The target is a pentatricopeptide repeat-containing protein from Rotaria, a genus of microscopic rotifers, and the sequence shown may be only one domain of it. Proteins of this family are built from repeated pairs of helices and typically bind RNA.

Target sequence: MPDSFCHDNQIQTALIDMWGKIGYMDKAKEIFEKNLQPDQTMHNSMIHGYGLNGKSVEAIQHYHRLPKDFIDEITNISVLNARSHSGLIDEACSIFQSIRNKTETIYSAMIDCFSRGSFFEEAQKLIDECELSHPPSVSMYS

The binder is an antibody Fv, a heavy-chain and a light-chain variable domain. Residues are numbered sequentially along each chain as shown, not by an antibody numbering scheme.

Starting design: VH: EVKLEESGGGLVQPGGSMKLSCVASGFTSSYYPINWVRQSPEKGLEWVAEIVIYGDDYVTYYAESVKGRFTISSDKSKRSVYLQMNNLRAEDTGIYFCSLTIDDVDYWGQGTLVTVSS VL: QAVVTQESALTTSPGETVTLTCRSSTGSVKNFYNVNWVQEKPDHLFTGLIGGTDYRIPGVPARFSGSLIGDKAALTITGAQTDDEAIYFCALLRGDTIVFGGGTKLTVL

Backbone model:
Amino acid sequence: MPDSFCHDNQIQTALIDMWGKIGYMDKAKEIFEKNLQPDQTMHNSMIHGYGLNGKSVEAIQHYHRLPKDFIDEITNISVLNARSHSGLIDEACSIFQSIRNKTETIYSAMIDCFSRGSFFEEAQKLIDECELSHPPSVSMYS
Amino acid sequence: EVKLEESGGGLVQPGGSMKLSCVASGFTSSYYPINWVRQSPEKGLEWVAEIVIYGDDYVTYYAESVKGRFTISSDKSKRSVYLQMNNLRAEDTGIYFCSLTIDDVDYWGQGTLVTVSS
Amino acid sequence: QAVVTQESALTTSPGETVTLTCRSSTGSVKNFYNVNWVQEKPDHLFTGLIGGTDYRIPGVPARFSGSLIGDKAALTITGAQTDDEAIYFCALLRGDTIVFGGGTKLTVL
């Protein structure tokens, strides 16, 4: 059944990714809004698509409306990678501070946000914090 | 203290226009969504429109029932959010509230009554 | 498209625990919606209680809590008081839209 196939969450997520990558977020949003039970992957694709298209306010809004159970490392990376020229750093800092399990990838995304905004002292503080939390795989006794 | 105050409601004929105002003060967040919500006996609470403000950027959203007729806007220098309502219908009758969400905290104003009747 | 359903009325007594629920016609609230709870008292006085599904807003009494129970969102009042008599609305948030429930009138006798 063609309509049943088009409502498959994996297929719809792939379409959302495609539309986001080629800059047609209105079409991605249309697919998303027609889905009655979007899953975690589909939400992450929407946030990522917003980020690719410079729609930082929309990405942040989508993130804030997710149930906490739907927020994972991919979600956090996607919203931290979404940026704008006007103030995303403040909200990115707030999101970063709220993440309980900060992986090296999450640190890298936030460090990149600070570096692109020319917040170099803040970026260096995070590099130091990341190294303390995720020390390099180096044995002093080997 | 966060404070919201609506104004601009009243009686208007079908097909008419009206502009509501919401003055929002007492907060310093650079990211905040402001919503208009209306209440009627027939439909209960109904979301109408949202403006999401972040620094100098903003986006707007509308309920399907009001798209093309209502416009939400802001004037940051006056700490105000507006709802321009055109081509009003009887089903638009209700008490209109603005609400502000900061850090998952919802603040509500006292409401302003809009009556669409001949 | 989604219809948000709440109990139309519930009755409880002072000191009792009461749970109000909020369900979406389109599926589990757990998979899709972030949930806010708002209290309405006479003369259209709205007060936010719960944001982000389970975050109790500062200044709200500790007897109020939000949670997910199965496919529904829940507002629990532990040790209800007479001044908790009010209408309680949930709001389900999806992307860029918000859908309110019909409200539950809570009577405390």

The site combined helical surface, including the target's Val57, Glu58, Ile60, Gln61, His64 and Arg65, with a loop around Asn35 to Pro38. In the starting design, heavy-chain CDR2 covered Val57 and its neighbors, while light-chain CDR1 and CDR3 lay near Arg65, Lys29 and the loop. All structures and outcomes described here were computed, not measured, and only experiments could show whether any design binds.

In the first trial, our model suggested that the substitutions heavy-chain D57I and light-chain N31D, made together, strongly hinder recognition of the target. In the starting design, heavy-chain Asp57, in CDR2, only grazed the target's Val57, Ser84 and Ser86, and light-chain Asn31, in CDR1, grazed Pro38. The variant could not be placed with confidence, so its contacts explain nothing. One possible factor is the exchange of a charged side chain for a greasy one beside two serines. The starting design remained the best.

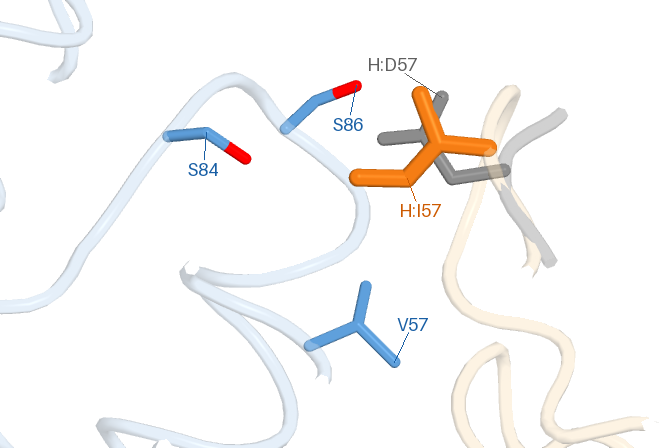
Heavy-chain D57I near the target's Val57, Ser84 and Ser86, with the old side chain in gray, the new one in orange and the target's residues in blue. These views use one predicted model apiece and draw its polar contacts as dashes; a bond that most other predictions lack is treated as absent in the text.

The second trial paired light-chain Y33H, in CDR1, with light-chain L93F, in CDR3. Of the two designs, this variant and the best so far, neither was predicted to be the better binder. Tyr33 had only brushed the target's Pro67, whereas His33 lay against Phe32, His43, His62 and Arg65. Phe93 kept Leu93's contact with Arg65. Meanwhile heavy-chain Tyr54 lost its hydrogen bond to the backbone of Leu88 and its contact with Glu91, which may have offset the light-chain gains. The starting design was kept.

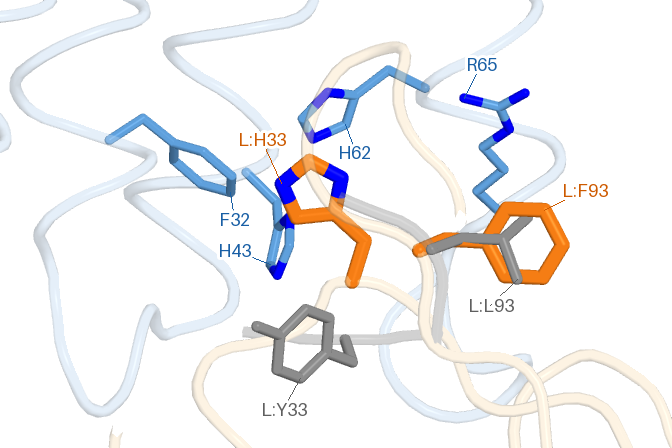
Light-chain Y33H and L93F near the target's Phe32, His43, His62 and Arg65, with the old binder laid onto the new pose.

Heavy-chain Y31L, in CDR1, combined with light-chain D54E, in CDR2, was worth a look in the third trial, because the pair was predicted to impair binding to the target. Heavy-chain Tyr31 had rested against the target's Ile60 and His64 and hydrogen-bonded to Gln61; light-chain Asp54 had no steady contact. No trustworthy arrangement emerged for the variant. Leucine can fill nonpolar space but cannot form a side-chain hydrogen bond, so losing the link to Gln61 may have contributed. The starting design stayed in place.

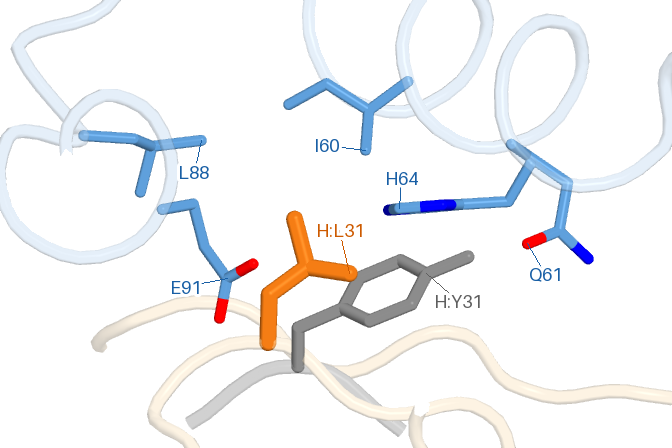
Heavy-chain Y31L near the target's Ile60, Gln61, His64, Leu88 and Glu91.

For binding to the target, light-chain G95V, tried alone in the fourth trial, was predicted to be beneficial. Gly95, in CDR3, had offered only a backbone hydrogen bond to the target's Arg65. Val95 kept that bond, added a backbone hydrogen bond to Gln61 and placed its side chain against His62. Since glycine has no side chain to offer, the added contact surface probably helped. With no other substitution present, the predicted gain belongs to this one, and the G95V variant became the best design so far.

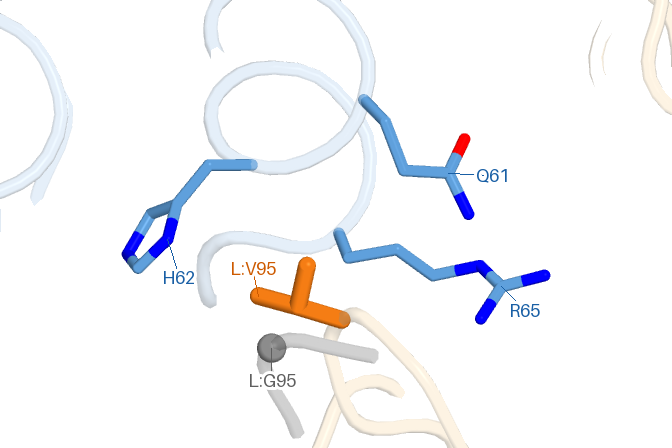
Light-chain G95V near the target's Gln61, His62 and Arg65.

In the fifth trial, our model suggested that heavy-chain Y58G with light-chain V95P does not appreciably affect recognition of the target. Heavy-chain Tyr58, in CDR2, had only skimmed the target's Val57, and Gly58 made no steady contact. Light-chain Pro95 still lay against His62, added Phe32 and Arg65, and kept the backbone hydrogen bond to Gln61 but not the one to Arg65. That exchange of packing for a hydrogen bond may explain the near balance. The G95V design was retained.

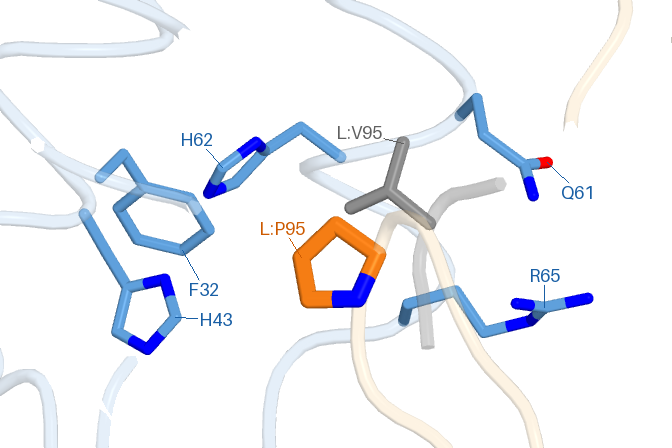
Light-chain V95P near the target's Phe32, His43, Gln61, His62 and Arg65.

The sixth trial joined heavy-chain Y54F and D57N, both in CDR2. Of this variant and the best design so far, the better predicted binder was the latter. Tyr54 had contacted the target's Val57, Gly87, Leu88 and Glu91 and hydrogen-bonded to the backbones of Gly87 and Leu88. Phe54 kept only Val57 and Leu88, and, lacking a hydroxyl, could not replace the hydrogen bonds, a plausible part of the loss. Residue 57 moved from His85 to Val57. The two effects cannot be separated, and neither substitution was carried forward.

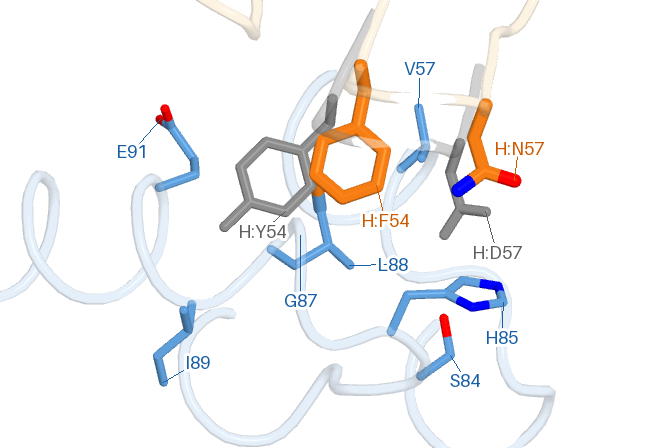
Heavy-chain Y54F and D57N near the target's Val57, Ser84, His85, Gly87, Leu88, Ile89 and Glu91.

Heavy-chain V52M with light-chain G52P, the seventh trial, was worth a look, because the pair was predicted to impair binding to the target severely. Heavy-chain Val52, in the middle of CDR2, had rested against the target's Val57 and Gln61, while light-chain Gly52, in CDR2, only just met Lys68. The model settled on no reliable pose. Methionine is also nonpolar but longer, so a poor fit is possible; proline's rigidity could equally be involved. The G95V design stood.

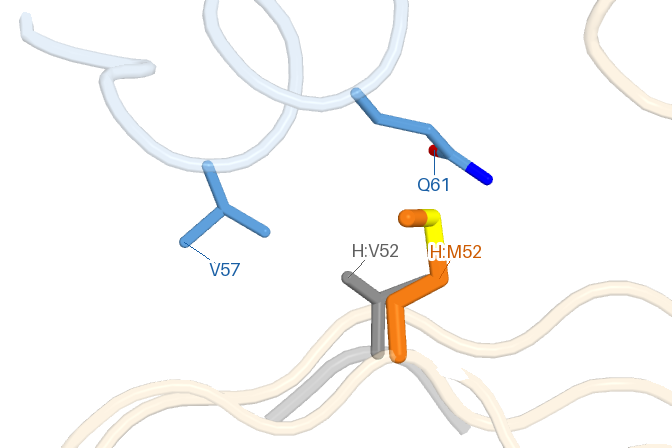
Heavy-chain V52M near the target's Val57 and Gln61.

For binding to the target, light-chain N31V with light-chain D54Y, the eighth trial, was predicted to be neutral. Asn31 had lain against the target's Phe70, and Val31 shifted to Gln37. Asp54 had formed a salt bridge with Lys68; Tyr54 instead hydrogen-bonded to and lay against Asp69, while light-chain Asn34 picked up contact with Lys68. New contacts may have made up for the lost charge pairing. The best design so far was unchanged.

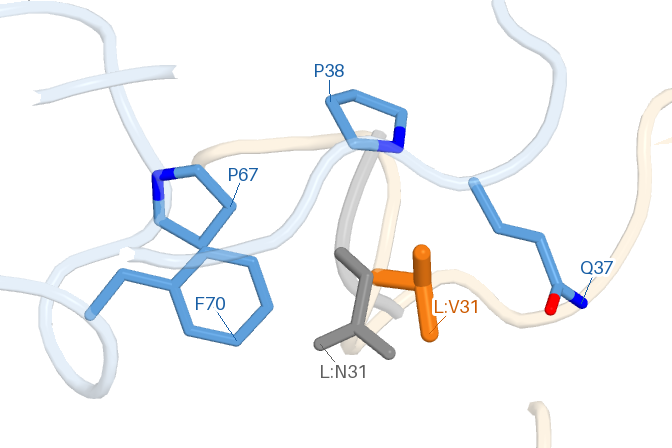
Light-chain N31V near the target's Gln37, Pro38, Pro67 and Phe70.

In the ninth trial, our model suggested that heavy-chain S30Y with light-chain Y33W leaves recognition of the target about the same. Heavy-chain Ser30, in CDR1, had touched Gly87 and Asp90 only lightly, and Tyr30 lay against Leu88. Light-chain Trp33, a large aromatic residue, spread over the target's Phe32, His43, His62, Arg65, Leu66 and Pro67. Yet light-chain Phe32 gave up its contacts with Gln37 and Pro38, and Asn31 left Phe70, so local gains were probably paid for nearby. Neither substitution was kept.

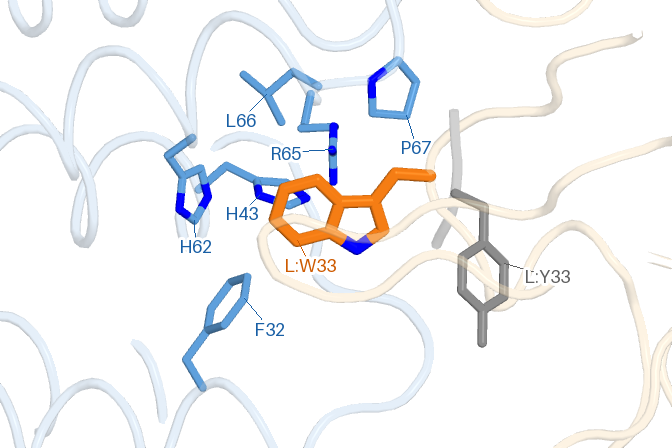
Light-chain Y33W near the target's Phe32, His43, His62, Arg65, Leu66 and Pro67.

The tenth trial brought together heavy-chain D57N and light-chain D96H, the latter in CDR3. Of the two designs, this variant and the best so far, the better predicted binder was again the best so far. Light-chain Asp96 had formed a salt bridge with the target's Lys29 while sitting close to the like-charged Glu33. His96 still lay against Lys29 but no longer formed the salt bridge, a likely cost. Heavy-chain Tyr31 also lost its hydrogen bond to Gln61, and the blame cannot be divided. The G95V design continued.

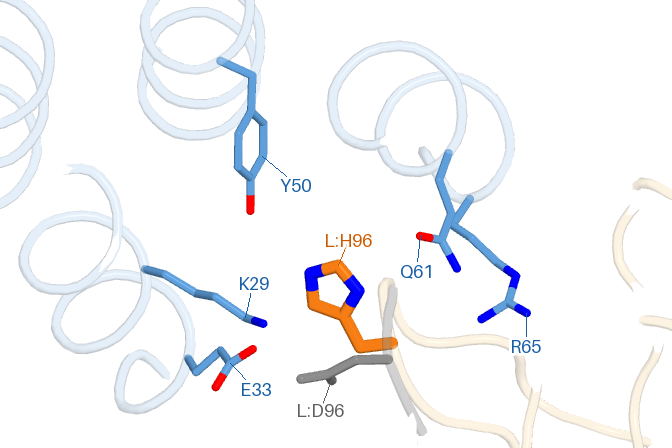
Light-chain D96H near the target's Lys29, Glu33, Tyr50, Gln61 and Arg65.

Heavy-chain V52K with V59G, both in CDR2, was worth a look in the eleventh trial, because the pair was predicted to impair binding to the target by a wide margin. Val52 had covered the target's Val57 and Gln61, and Val59 had covered Val57 and Glu58. The variant's placement was too uncertain to read. A charged lysine suits a nonpolar neighbor such as Val57 poorly, and glycine leaves it uncovered, so both changes may have hurt. The best design so far kept both valines.

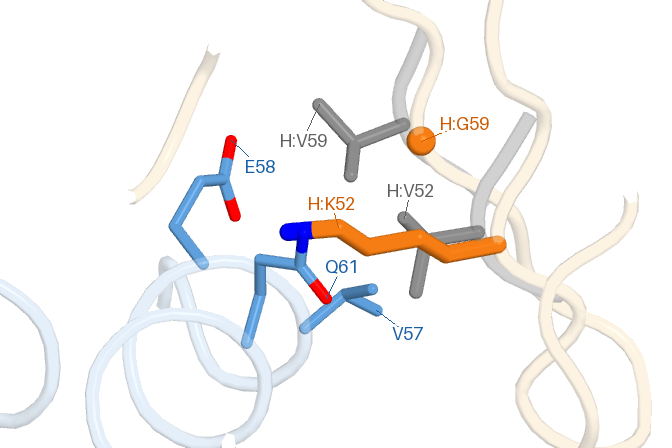
Heavy-chain V52K and V59G near the target's Val57, Glu58 and Gln61, with the variant laid onto the earlier design's pose.

For binding to the target, heavy-chain Y54D with light-chain F32K, the twelfth trial, was predicted to be beneficial. Heavy-chain Asp54 kept contact with the target's Val57, Gly87 and Leu88 and one hydrogen bond to the backbone of Leu88, but lost Glu91. Light-chain Phe32, in CDR1, had lain against Gln37 and Pro38; Lys32 moved to Leu36 and hydrogen-bonded to its backbone. That polar link, impossible for phenylalanine's side chain, may have helped, though the pair was never split. Both substitutions were carried forward.

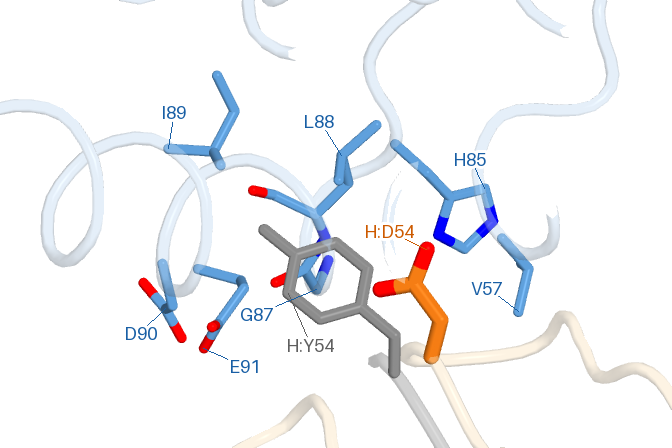
Heavy-chain Y54D near the target's Val57, His85, Gly87, Leu88, Ile89, Asp90 and Glu91.

In the thirteenth trial, our model suggested that light-chain G52W with light-chain I98P hinders recognition of the target. Trp52 gained broad contact with the target's His64, Lys68 and Ile71, where Gly52 had merely grazed Lys68. However, Ile98, in CDR3, had rested against Arg65, and Pro98 touched nothing steadily. Backbone hydrogen bonds from light-chain residues 94 and 95, to Arg65 and Gln61, also disappeared. Disruption of CDR3 may therefore have outweighed the tryptophan's gains. The best design so far was retained.

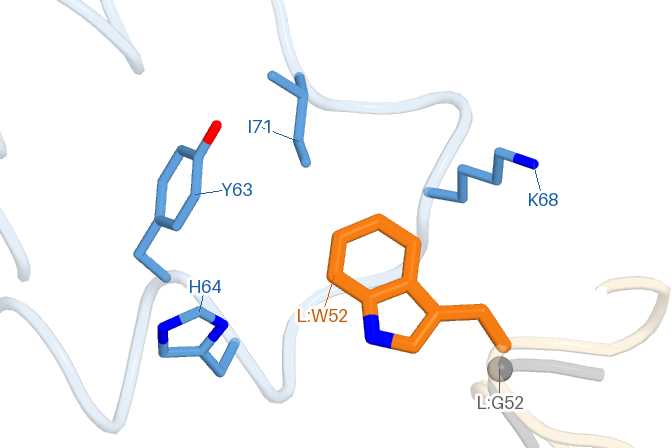
Light-chain G52W near the target's Tyr63, His64, Lys68 and Ile71.

The fourteenth trial combined heavy-chain E50Y and G55R, both in CDR2. Of this variant and the best design so far, the latter was the better predicted binder. Glu50 had hydrogen-bonded to the target's Gln61 and formed a salt bridge with Arg65. Tyr50 hydrogen-bonded to both and lay against both, but being uncharged it could not keep the salt bridge, a probable cost. Arg55 only skirted Leu88 and Asp90. Heavy-chain Asp54 gained a salt bridge with Arg83, evidently not enough to compensate. Neither substitution was adopted.

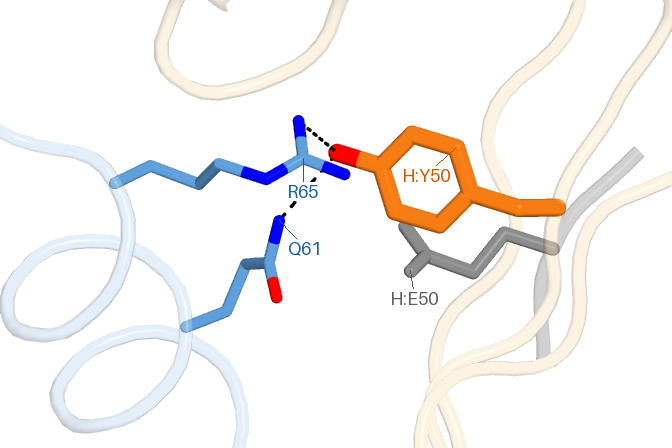
Heavy-chain E50Y near the target's Gln61 and Arg65.

Light-chain N34Q with light-chain D96T was worth a look in the fifteenth trial, because the pair was predicted to improve binding to the target. Asn34, in CDR1, had hydrogen-bonded to the backbones of His64, Arg65 and Leu66; Gln34 kept the first and last and lay against Arg65. Thr96 gave up the salt bridge with Lys29 but hydrogen-bonded to Glu33, where Asp96 had placed like charges close together. Easing that repulsion may have helped, though the credit cannot be divided. Both substitutions entered the best design so far.

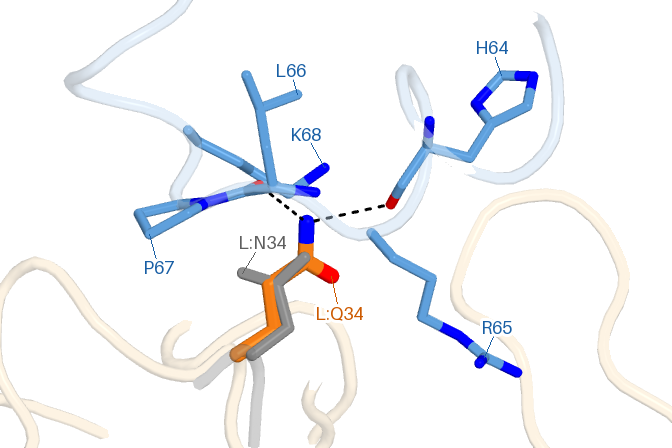
Light-chain N34Q near the target's His64, Arg65, Leu66, Pro67 and Lys68.

For binding to the target, light-chain L93V with light-chain R94Y, the sixteenth trial, was predicted to be neutral. Val93 held the same contact with the target's Arg65 as Leu93. Arg94 had hydrogen-bonded to the backbones of Phe32 and Asn35 and lain against Pro38; Tyr94 lost those bonds but covered Phe32 and Pro38. Aromatic contact may have stood in for the polar links. The previous best was kept.

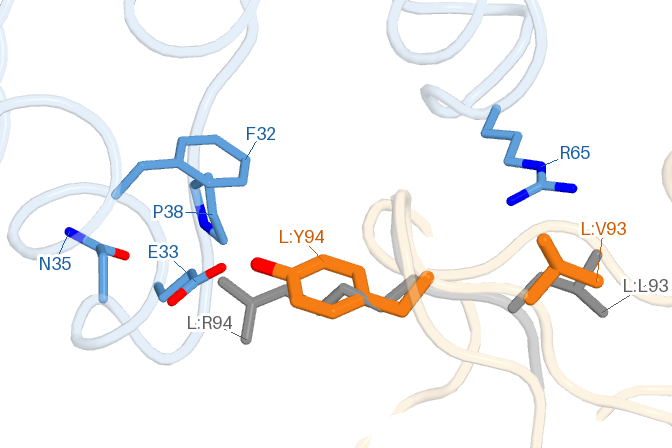
Light-chain R94Y and L93V near the target's Phe32, Glu33, Asn35, Pro38 and Arg65.

In the seventeenth trial, our model suggested that light-chain N31Y with light-chain V95S does not noticeably affect recognition of the target. Tyr31 exchanged Phe70 for Gln37 and Pro38 and gained a backbone hydrogen bond to His43. Ser95, smaller and more polar than valine, still touched His62 and kept the backbone hydrogen bond to Gln61, but lost Phe32 and Arg65. Gains at residue 31 may have masked a cost at 95. Neither substitution was carried forward.

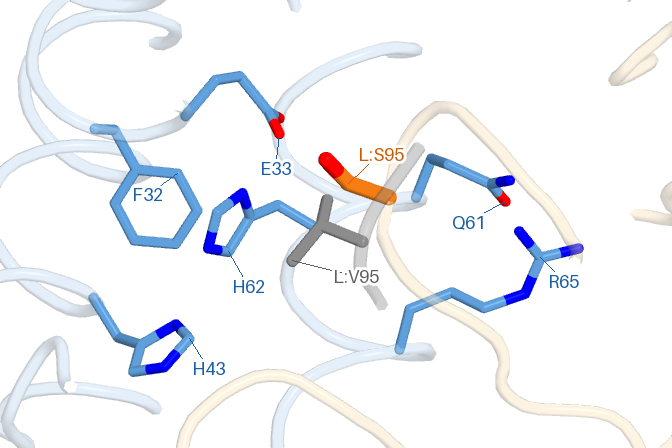
Light-chain V95S near the target's Phe32, Glu33, His43, Gln61, His62 and Arg65.

The overall best was therefore the design from the fifteenth trial, carrying heavy-chain Y54D and light-chain F32K, N34Q, G95V and D96T. It was predicted to bind far better than the starting design.

Final design: VH: EVKLEESGGGLVQPGGSMKLSCVASGFTSSYYPINWVRQSPEKGLEWVAEIVIDGDDYVTYYAESVKGRFTISSDKSKRSVYLQMNNLRAEDTGIYFCSLTIDDVDYWGQGTLVTVSS VL: QAVVTQESALTTSPGETVTLTCRSSTGSVKNKYQVNWVQEKPDHLFTGLIGGTDYRIPGVPARFSGSLIGDKAALTITGAQTDDEAIYFCALLRVTTIVFGGGTKLTVL

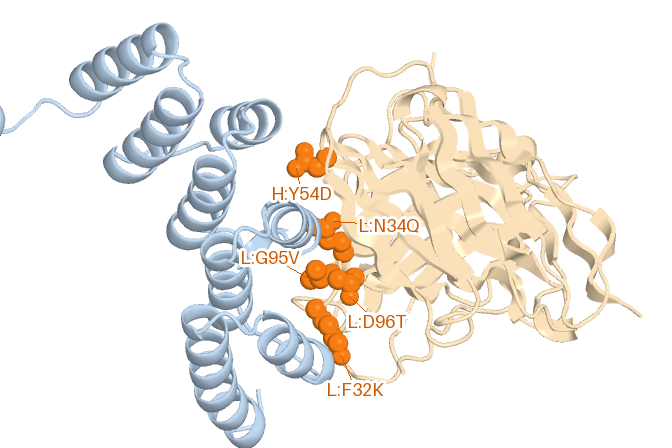
The whole final complex, with the target in pale blue, the binder in pale orange and the side chains that differ from the start shown as orange spheres.

What this target wants, as far as the predictions go, begins with heavy-chain CDR2. They favor compact, nonpolar valines at positions 52 and 59 against the target's Val57; methionine and lysine at 52 both appeared in pairs with large predicted losses. They favor an acidic residue at 50, facing Gln61 and Arg65. Aspartate at 54 came with a gain and, in the final model, paired with Arg83, whereas phenylalanine there came with a loss. Aspartate is also the safer choice at 57, since isoleucine and asparagine appeared only in losing pairs. In heavy-chain CDR1, Tyr31 is best kept.

On the light chain, the clearest lesson is position 95: valine was favored over glycine on its own, while proline and serine were tolerated in pairs. Lysine at 32, reaching the backbone of Leu36, and glutamine at 34 with threonine at 96 are favored only as parts of their pairs. Near Glu33, a side chain that can hydrogen-bond without negative charge looks suitable, though histidine at 96 came with a loss. Positions 31, 33, 93 and 94 accepted several changes with little predicted effect, with one caution: aspartate at 31 was in a pair that fared far worse. Proline and tryptophan at 52, and proline at 98, are best avoided, though none was tested alone.